Researcher: The target is the Gnk2-homologous domain of Arabidopsis thaliana cysteine-rich repeat secretory protein 59: HMDTFCIDSSRNTTGNTTYNKNLNTMLSTFRNQSSIVNNYNLTTGLASDTVYGMFLCTGDVNITTCNNCVKNATIEIVKNCTNHREAIIYYIDCMVRYSDKFF

The starting nanobody, numbered sequentially along its chain, is: QLQLVESGGGLVQAGGSLRLSCTASGSYIMMGWFRQGPGKEREFVAYISWITGTTYYADSVKGRFTISRDNAKNTLYLQMNSLKSEDTAVYYCAALQLSGDKLSWVWGKGTRVTVSS

Modeller: All structures and changes in binding here are predictions, not measurements.

Researcher: What happens with binder mutations M to R at position 30, T to S at position 52 and D to N at position 101?

Modeller: M30 rests against target M2 and Y90, T52 has no regular partner, and D101 grazes target L56. The mutant is expected to reduce affinity, so the starting design remains the parent sequence. No reliable pose emerges to explain this, though a charge may suit M30's nonpolar surroundings poorly.

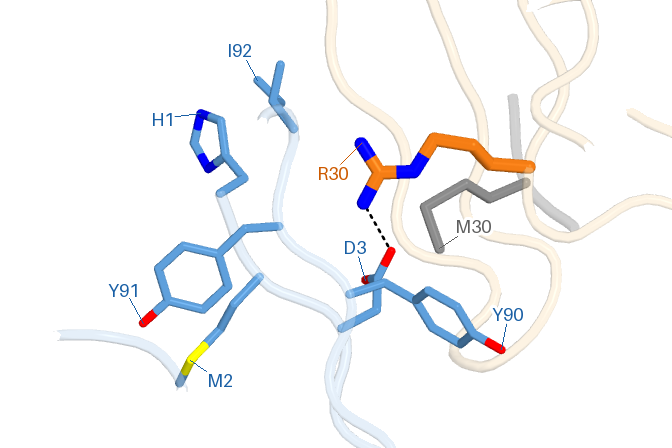
M to R at position 30 near target M2, D3 and Y90, with the old side chain gray, the new one orange and target residues blue. These views use one predicted model apiece and draw its polar contacts as dashes; the text goes by what most predictions agree on, which may be fewer bonds.

Researcher: And T to S at position 52 with W to R at position 105?

Modeller: T52 is unengaged, while W105 lies against target M2 and I92 and hydrogen-bonds to the I92 backbone. This pair is expected to enhance affinity, and both mutations enter the parent sequence. R105 keeps that backbone bond, hydrogen-bonds to target T58 and forms salt bridges with target D60 and D93. S52 just reaches target D3. Matching an acidic patch with a positive charge is the likely benefit, although neither mutation is isolated.

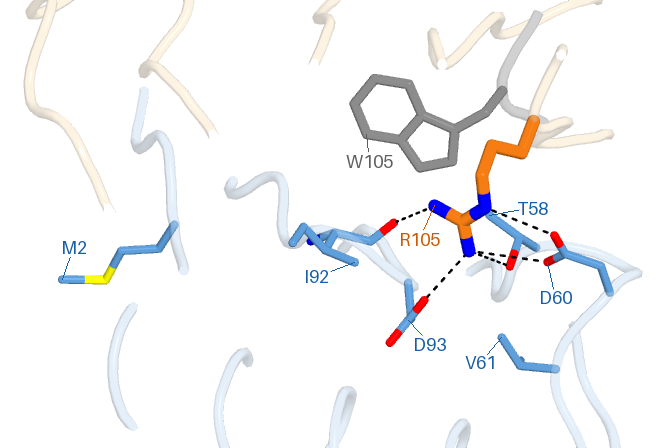
W to R at position 105, with target T58, D60, I92 and D93.

Researcher: What about I to G at position 51, D to G at position 101 and R to W at position 105?

Modeller: I51 leans on target F5, D101 skims target L56, and R105 pairs with target D60 and D93. Affinity is expected to fall sharply, and the parent sequence stays. The pose is uncertain, but glycine has no side chain to pack and tryptophan cannot form salt bridges, so several losses may add up.

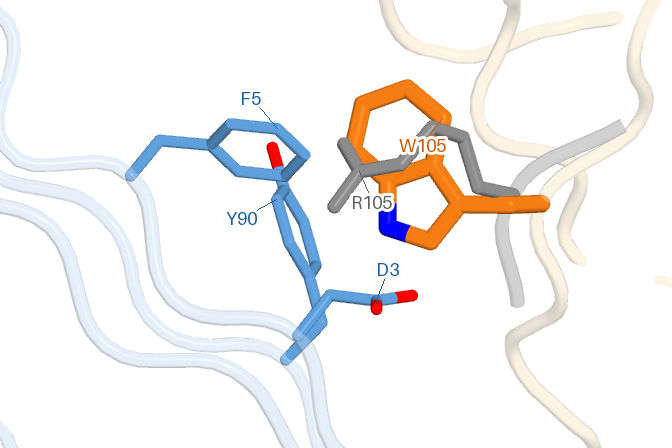
R to W at position 105, with the old binder overlaid on the new pose and target D3, F5 and Y90 drawn.

Researcher: How about Y to H at position 47, S to H at position 49 and K to M at position 102?

Modeller: Y47 sits against target I92, S49 hydrogen-bonds to target D3, and K102 brushes target L56. These mutations are expected to reduce affinity greatly and are dropped. The binder cannot be placed with confidence, so crowding by histidine at position 49 is only a guess.

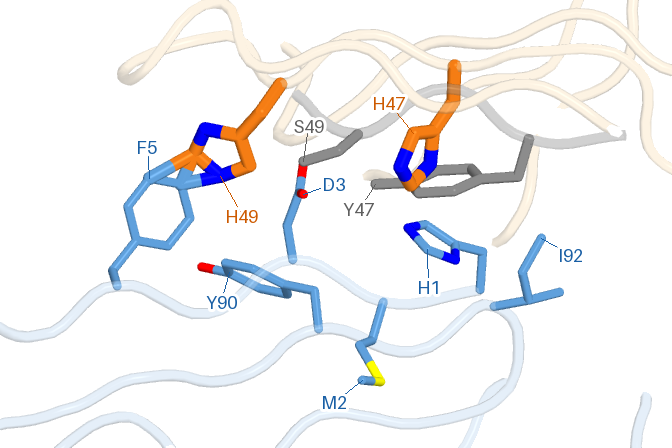
Y to H at position 47 and S to H at position 49, with target M2, D3 and I92.

Researcher: Take S to N at position 49, W to R at position 50 and L to V at position 98.

Modeller: S49 bonds to target D3, W50 has no lasting contact, and L98 packs against target M95. Predicted affinity hardly moves, so the parent sequence stands. N49 preserves the D3 bond, R50 stays unengaged, and V98 makes only glancing contacts. Binder T54 gains a bond to D3, perhaps offsetting lost packing on target F5 and M95.

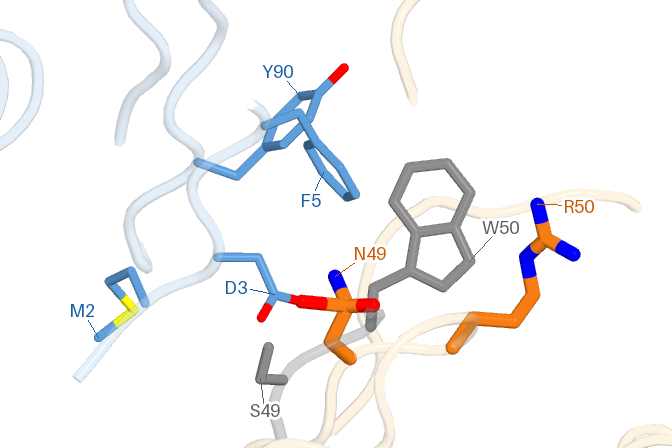
S to N at position 49 and W to R at position 50, with target D3 and F5.

Researcher: What of M to F at position 30 and L to Y at position 103?

Modeller: M30 touches target Y90, and L103 nestles among target L56, C57, T58, C94 and M95. Affinity is expected to stay about level, and neither mutation is kept. Y103 retains those partners, adds target Y90 and D93, and bonds to the target Y91 backbone. However, F30 makes no stable contact and binder F44 leaves target I92, so gains and losses may cancel.

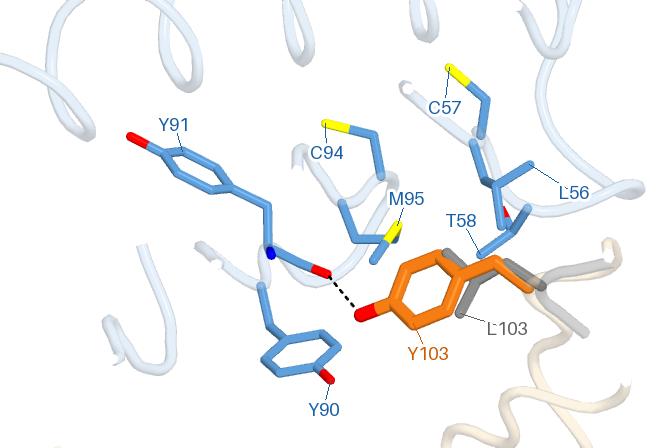
L to Y at position 103, with target L56, T58, Y91 and M95.

Researcher: And W to A at position 50, T to N at position 54 and D to N at position 101?

Modeller: Neither W50 nor T54 holds the target, and D101 only skims target L56. The set is expected to enhance affinity and joins the parent sequence. A50 remains free, N54 lightly meets target D3, and N101 brushes target M54 and L56, while binder S52 gains packing on target F5. A neutral amide may suit the nonpolar M54 and L56 better than aspartate does, but the credit cannot be divided.

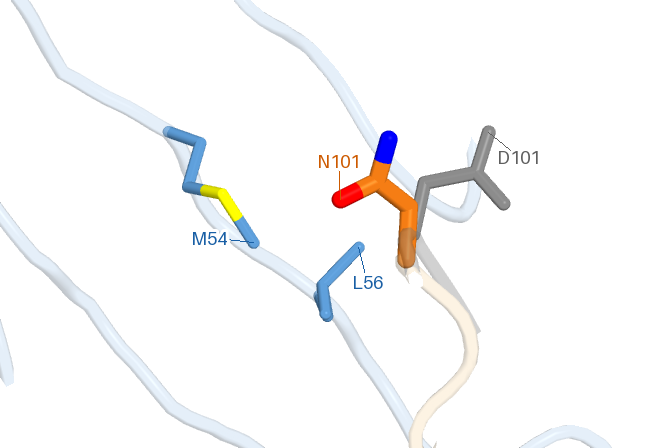
D to N at position 101, with target M54 and L56.

Researcher: What comes of G to N at position 100 and K to R at position 102?

Modeller: G100 has no consistent partner, and K102 grazes target L56. No appreciable change in affinity is expected, and the parent sequence is retained. N100 and R102 are just as peripheral, which probably explains it.

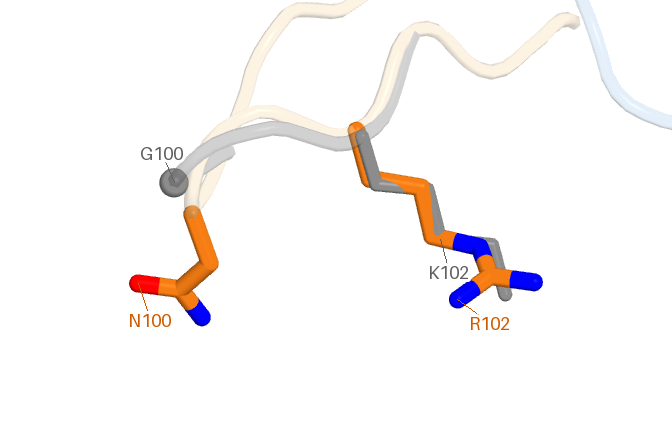
G to N at position 100 and K to R at position 102, with no target residue near enough to draw.

Researcher: Suppose G to N at position 100 comes with M to I at position 31.

Modeller: Neither old residue engages the target steadily. The combination is expected to enhance affinity, so the parent sequence takes both. I31 and N100 have no stable partners either, leaving the gain unexplained by contacts.

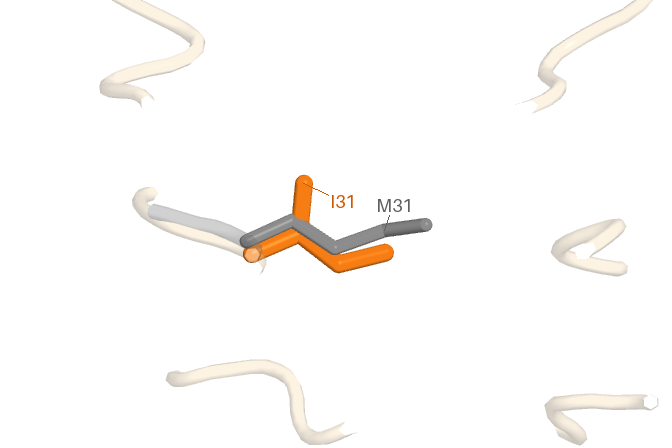
M to I at position 31, with no target residue within drawing range.

Researcher: What about N to S at position 54 and K to R at position 102?

Modeller: In the current parent sequence, N54 hydrogen-bonds to target D3, and K102 still grazes target L56. The predictions say this probably reduces affinity, and it is set aside. R102 changes little, but S54 scarcely reaches D3, and binder Y56 loses its bonds to target M2 and D3. Serine may be too short to support this network.

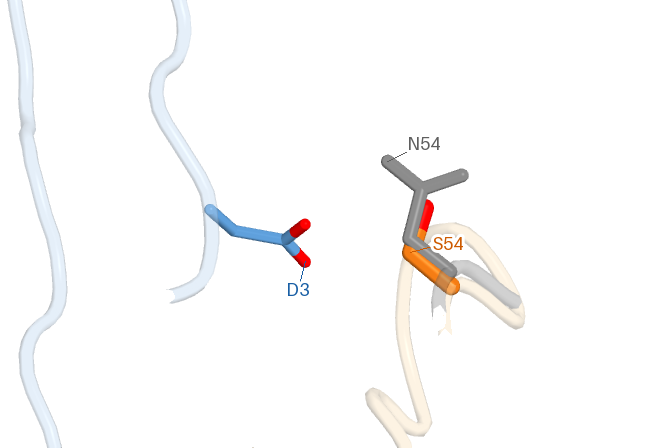
N to S at position 54, with target D3.

Researcher: And N to D at position 101 with R to W at position 105?

Modeller: N101 now rests on target M54, and R105 bridges target D60 and D93. A large reduction in affinity is expected, so neither reversion is adopted. W105 packs against target M2 and I92 and keeps the backbone bond, but the salt bridges vanish, and D101 leaves M54. Nonpolar packing apparently cannot repay these losses.

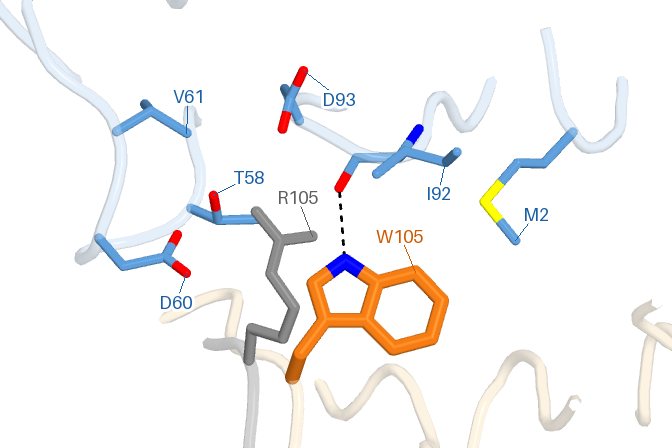
R to W at position 105, with target M2, D60, I92 and D93.

Researcher: How do N to Y at position 54 and L to Y at position 103 fare?

Modeller: N54 bonds to target D3, and L103 occupies the patch around target L56 and M95. They are expected to reduce affinity, leaving the parent sequence unchanged. Y103 again bonds to the target Y91 backbone, but Y54 merely brushes target M2, and binder Y56 also loses its D3 bond. Since Y103 appears in an earlier neutral mutant, position 54 is the likelier cause.

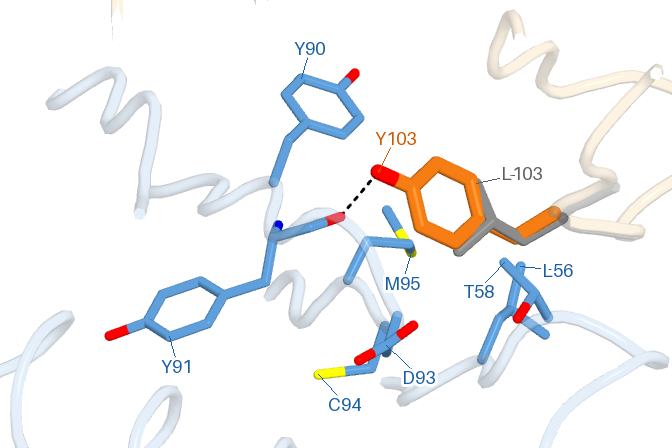
L to Y at position 103, with target L56, Y90, Y91 and M95.

Researcher: Consider I to M at position 51 and R to Y at position 105.

Modeller: I51 contacts target F5, and R105 holds target D60 and D93. Expected affinity drops, and the mutant is discarded. M51 still meets F5, while Y105 lies against target T58 and I92 with the backbone bond intact. The missing positive charge is the more plausible explanation.

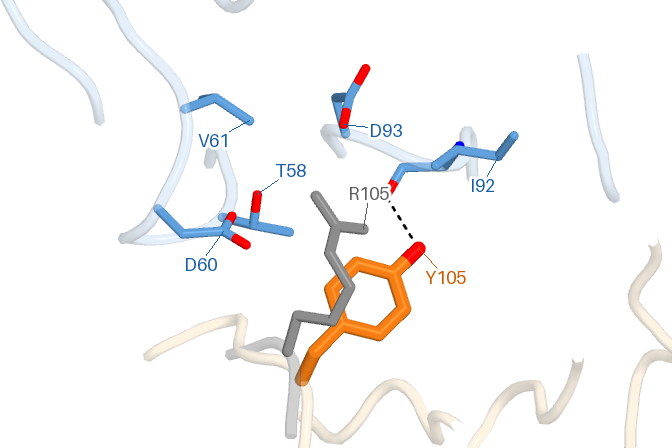
R to Y at position 105, with target T58, D60, I92 and D93.

Researcher: What about S to K at position 49 and L to T at position 96?

Modeller: S49 hydrogen-bonds to target D3, and L96 lightly touches target T58, Y91 and I92. This mutant is expected to reduce affinity substantially and goes no further. T96 remains marginal. K49 presses against D3 without a hydrogen bond or salt bridge, binder S52 loses its D3 bond, and binder I51 leaves target F5. Lysine seems too long here, despite its complementary charge.

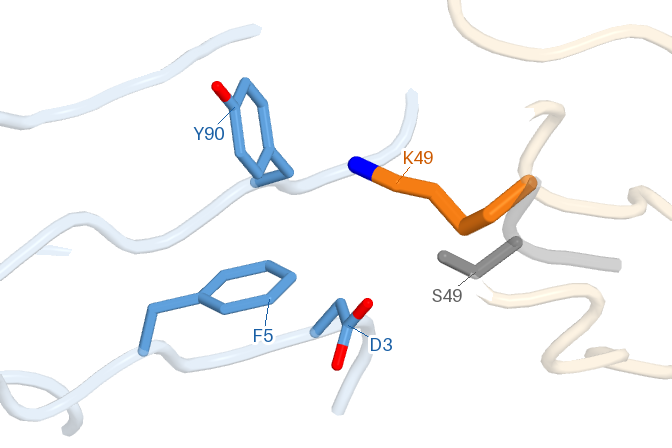
S to K at position 49, with target D3, F5 and Y90.

Researcher: And N to L at position 101 with R to H at position 105?

Modeller: N101 lies on target M54, and R105 pairs with target D60 and D93. Predicted affinity falls steeply, so the parent sequence holds. L101 only skims target M54 and L56. H105 hydrogen-bonds to D60 and the target I92 backbone but forms no salt bridge. Shorter and mostly uncharged, histidine is probably a poor substitute for arginine.

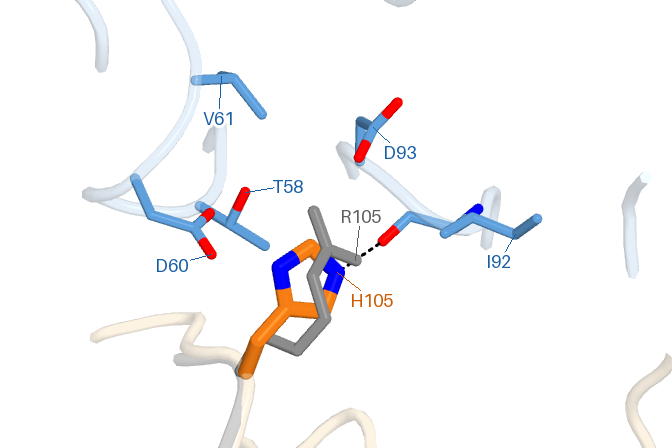
R to H at position 105, with target T58, D60, I92 and D93.

Researcher: What follows from I to E at position 51, N to R at position 54 and K to R at position 102?

Modeller: I51 leans on target F5, N54 bonds to target D3, and K102 brushes target L56. Affinity is expected to be essentially unchanged, and none is carried forward. E51 still packs against F5, R54 makes a salt bridge with D3, and R102 stays peripheral. Keeping the same partners may be why such different side chains are tolerated.

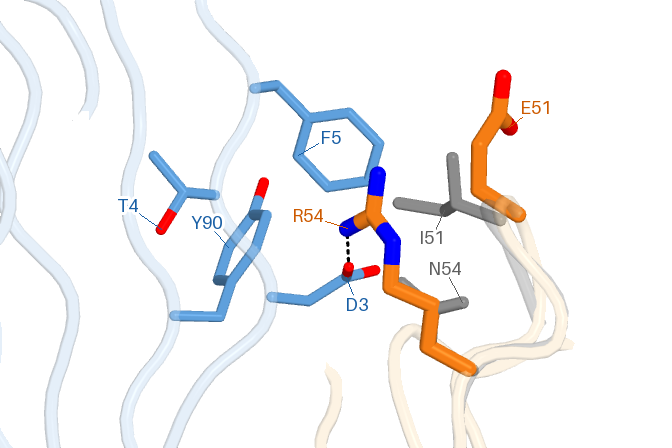
I to E at position 51 and N to R at position 54, with target D3 and F5.

Researcher: Take Y to I at position 47 and N to E at position 54.

Modeller: Y47 covers target I92, and N54 bonds to target D3. The pair is expected to reduce affinity markedly and is rejected. I47 makes only faint contact with target M2 and I92, and E54 hardly meets D3. Lost aromatic packing and repulsion between two acids could both contribute.

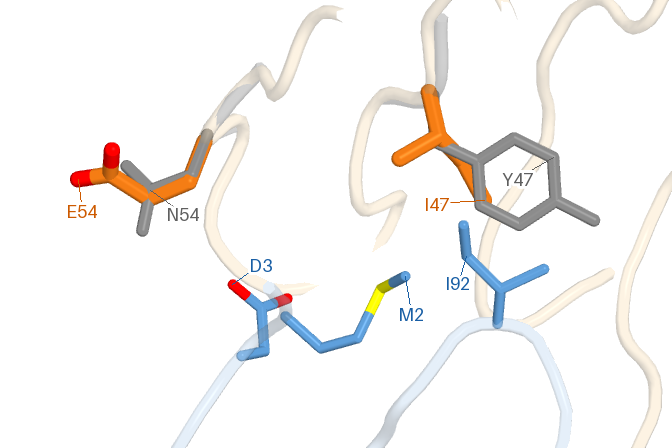
Y to I at position 47 and N to E at position 54, with target M2, D3 and I92.

Researcher: How about S to T at position 52 and N to G at position 101?

Modeller: S52 bonds to target D3 and touches target F5, while N101 rests on target M54. Lower affinity is expected, and the parent sequence remains. T52 keeps both contacts, whereas G101 loses M54 and only grazes target L56, which points tentatively to position 101.

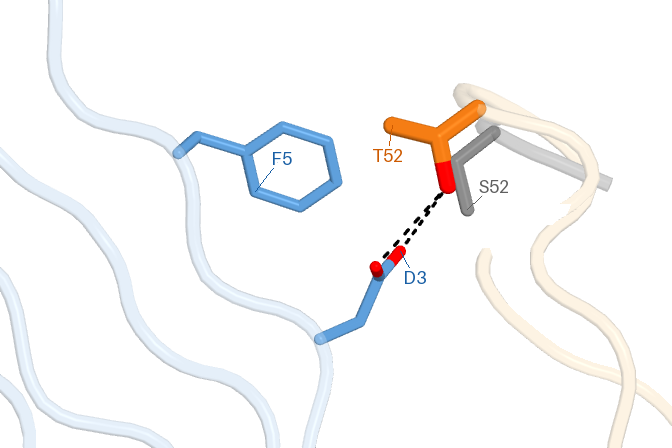
S to T at position 52, with target D3 and F5.

Researcher: Which design is best overall?

Modeller: The current parent sequence, with a confidently modelled interface and far better predicted affinity than the start, carries I31, A50, S52, N54, N100, N101 and R105: QLQLVESGGGLVQAGGSLRLSCTASGSYIMIGWFRQGPGKEREFVAYISAISGNTYYADSVKGRFTISRDNAKNTLYLQMNSLKSEDTAVYYCAALQLSNNKLSRVWGKGTRVTVSS

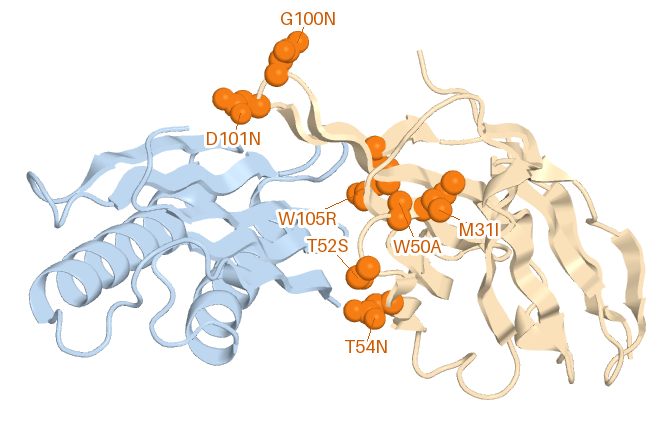
The final complex, with the target pale blue, the binder pale orange and side chains that differ from the start as orange spheres.

Researcher: What does this target want from a binder?

Modeller: The mutations come in groups, so each preference is an inference. Most consistently, the predictions favor arginine at binder position 105, reaching target D60 and D93. Every mutant replacing it with tryptophan, tyrosine or histidine fares worse.

Around target D3, they favor hydrogen-bond donors at binder positions 49, 52, 54 and 56. Position 49 suits serine or asparagine, with bulky histidine and lysine best avoided. Position 54 suits asparagine or arginine rather than glutamate, tyrosine or, probably, serine.

The favored packing puts an aromatic Y47 on target I92, a side chain at position 51 long enough to reach target F5, and L103 among target L56, C94 and M95, where tyrosine adds contacts without evident benefit. Beside target M54, the predictions favor asparagine at binder position 101 over aspartate, glycine or leucine.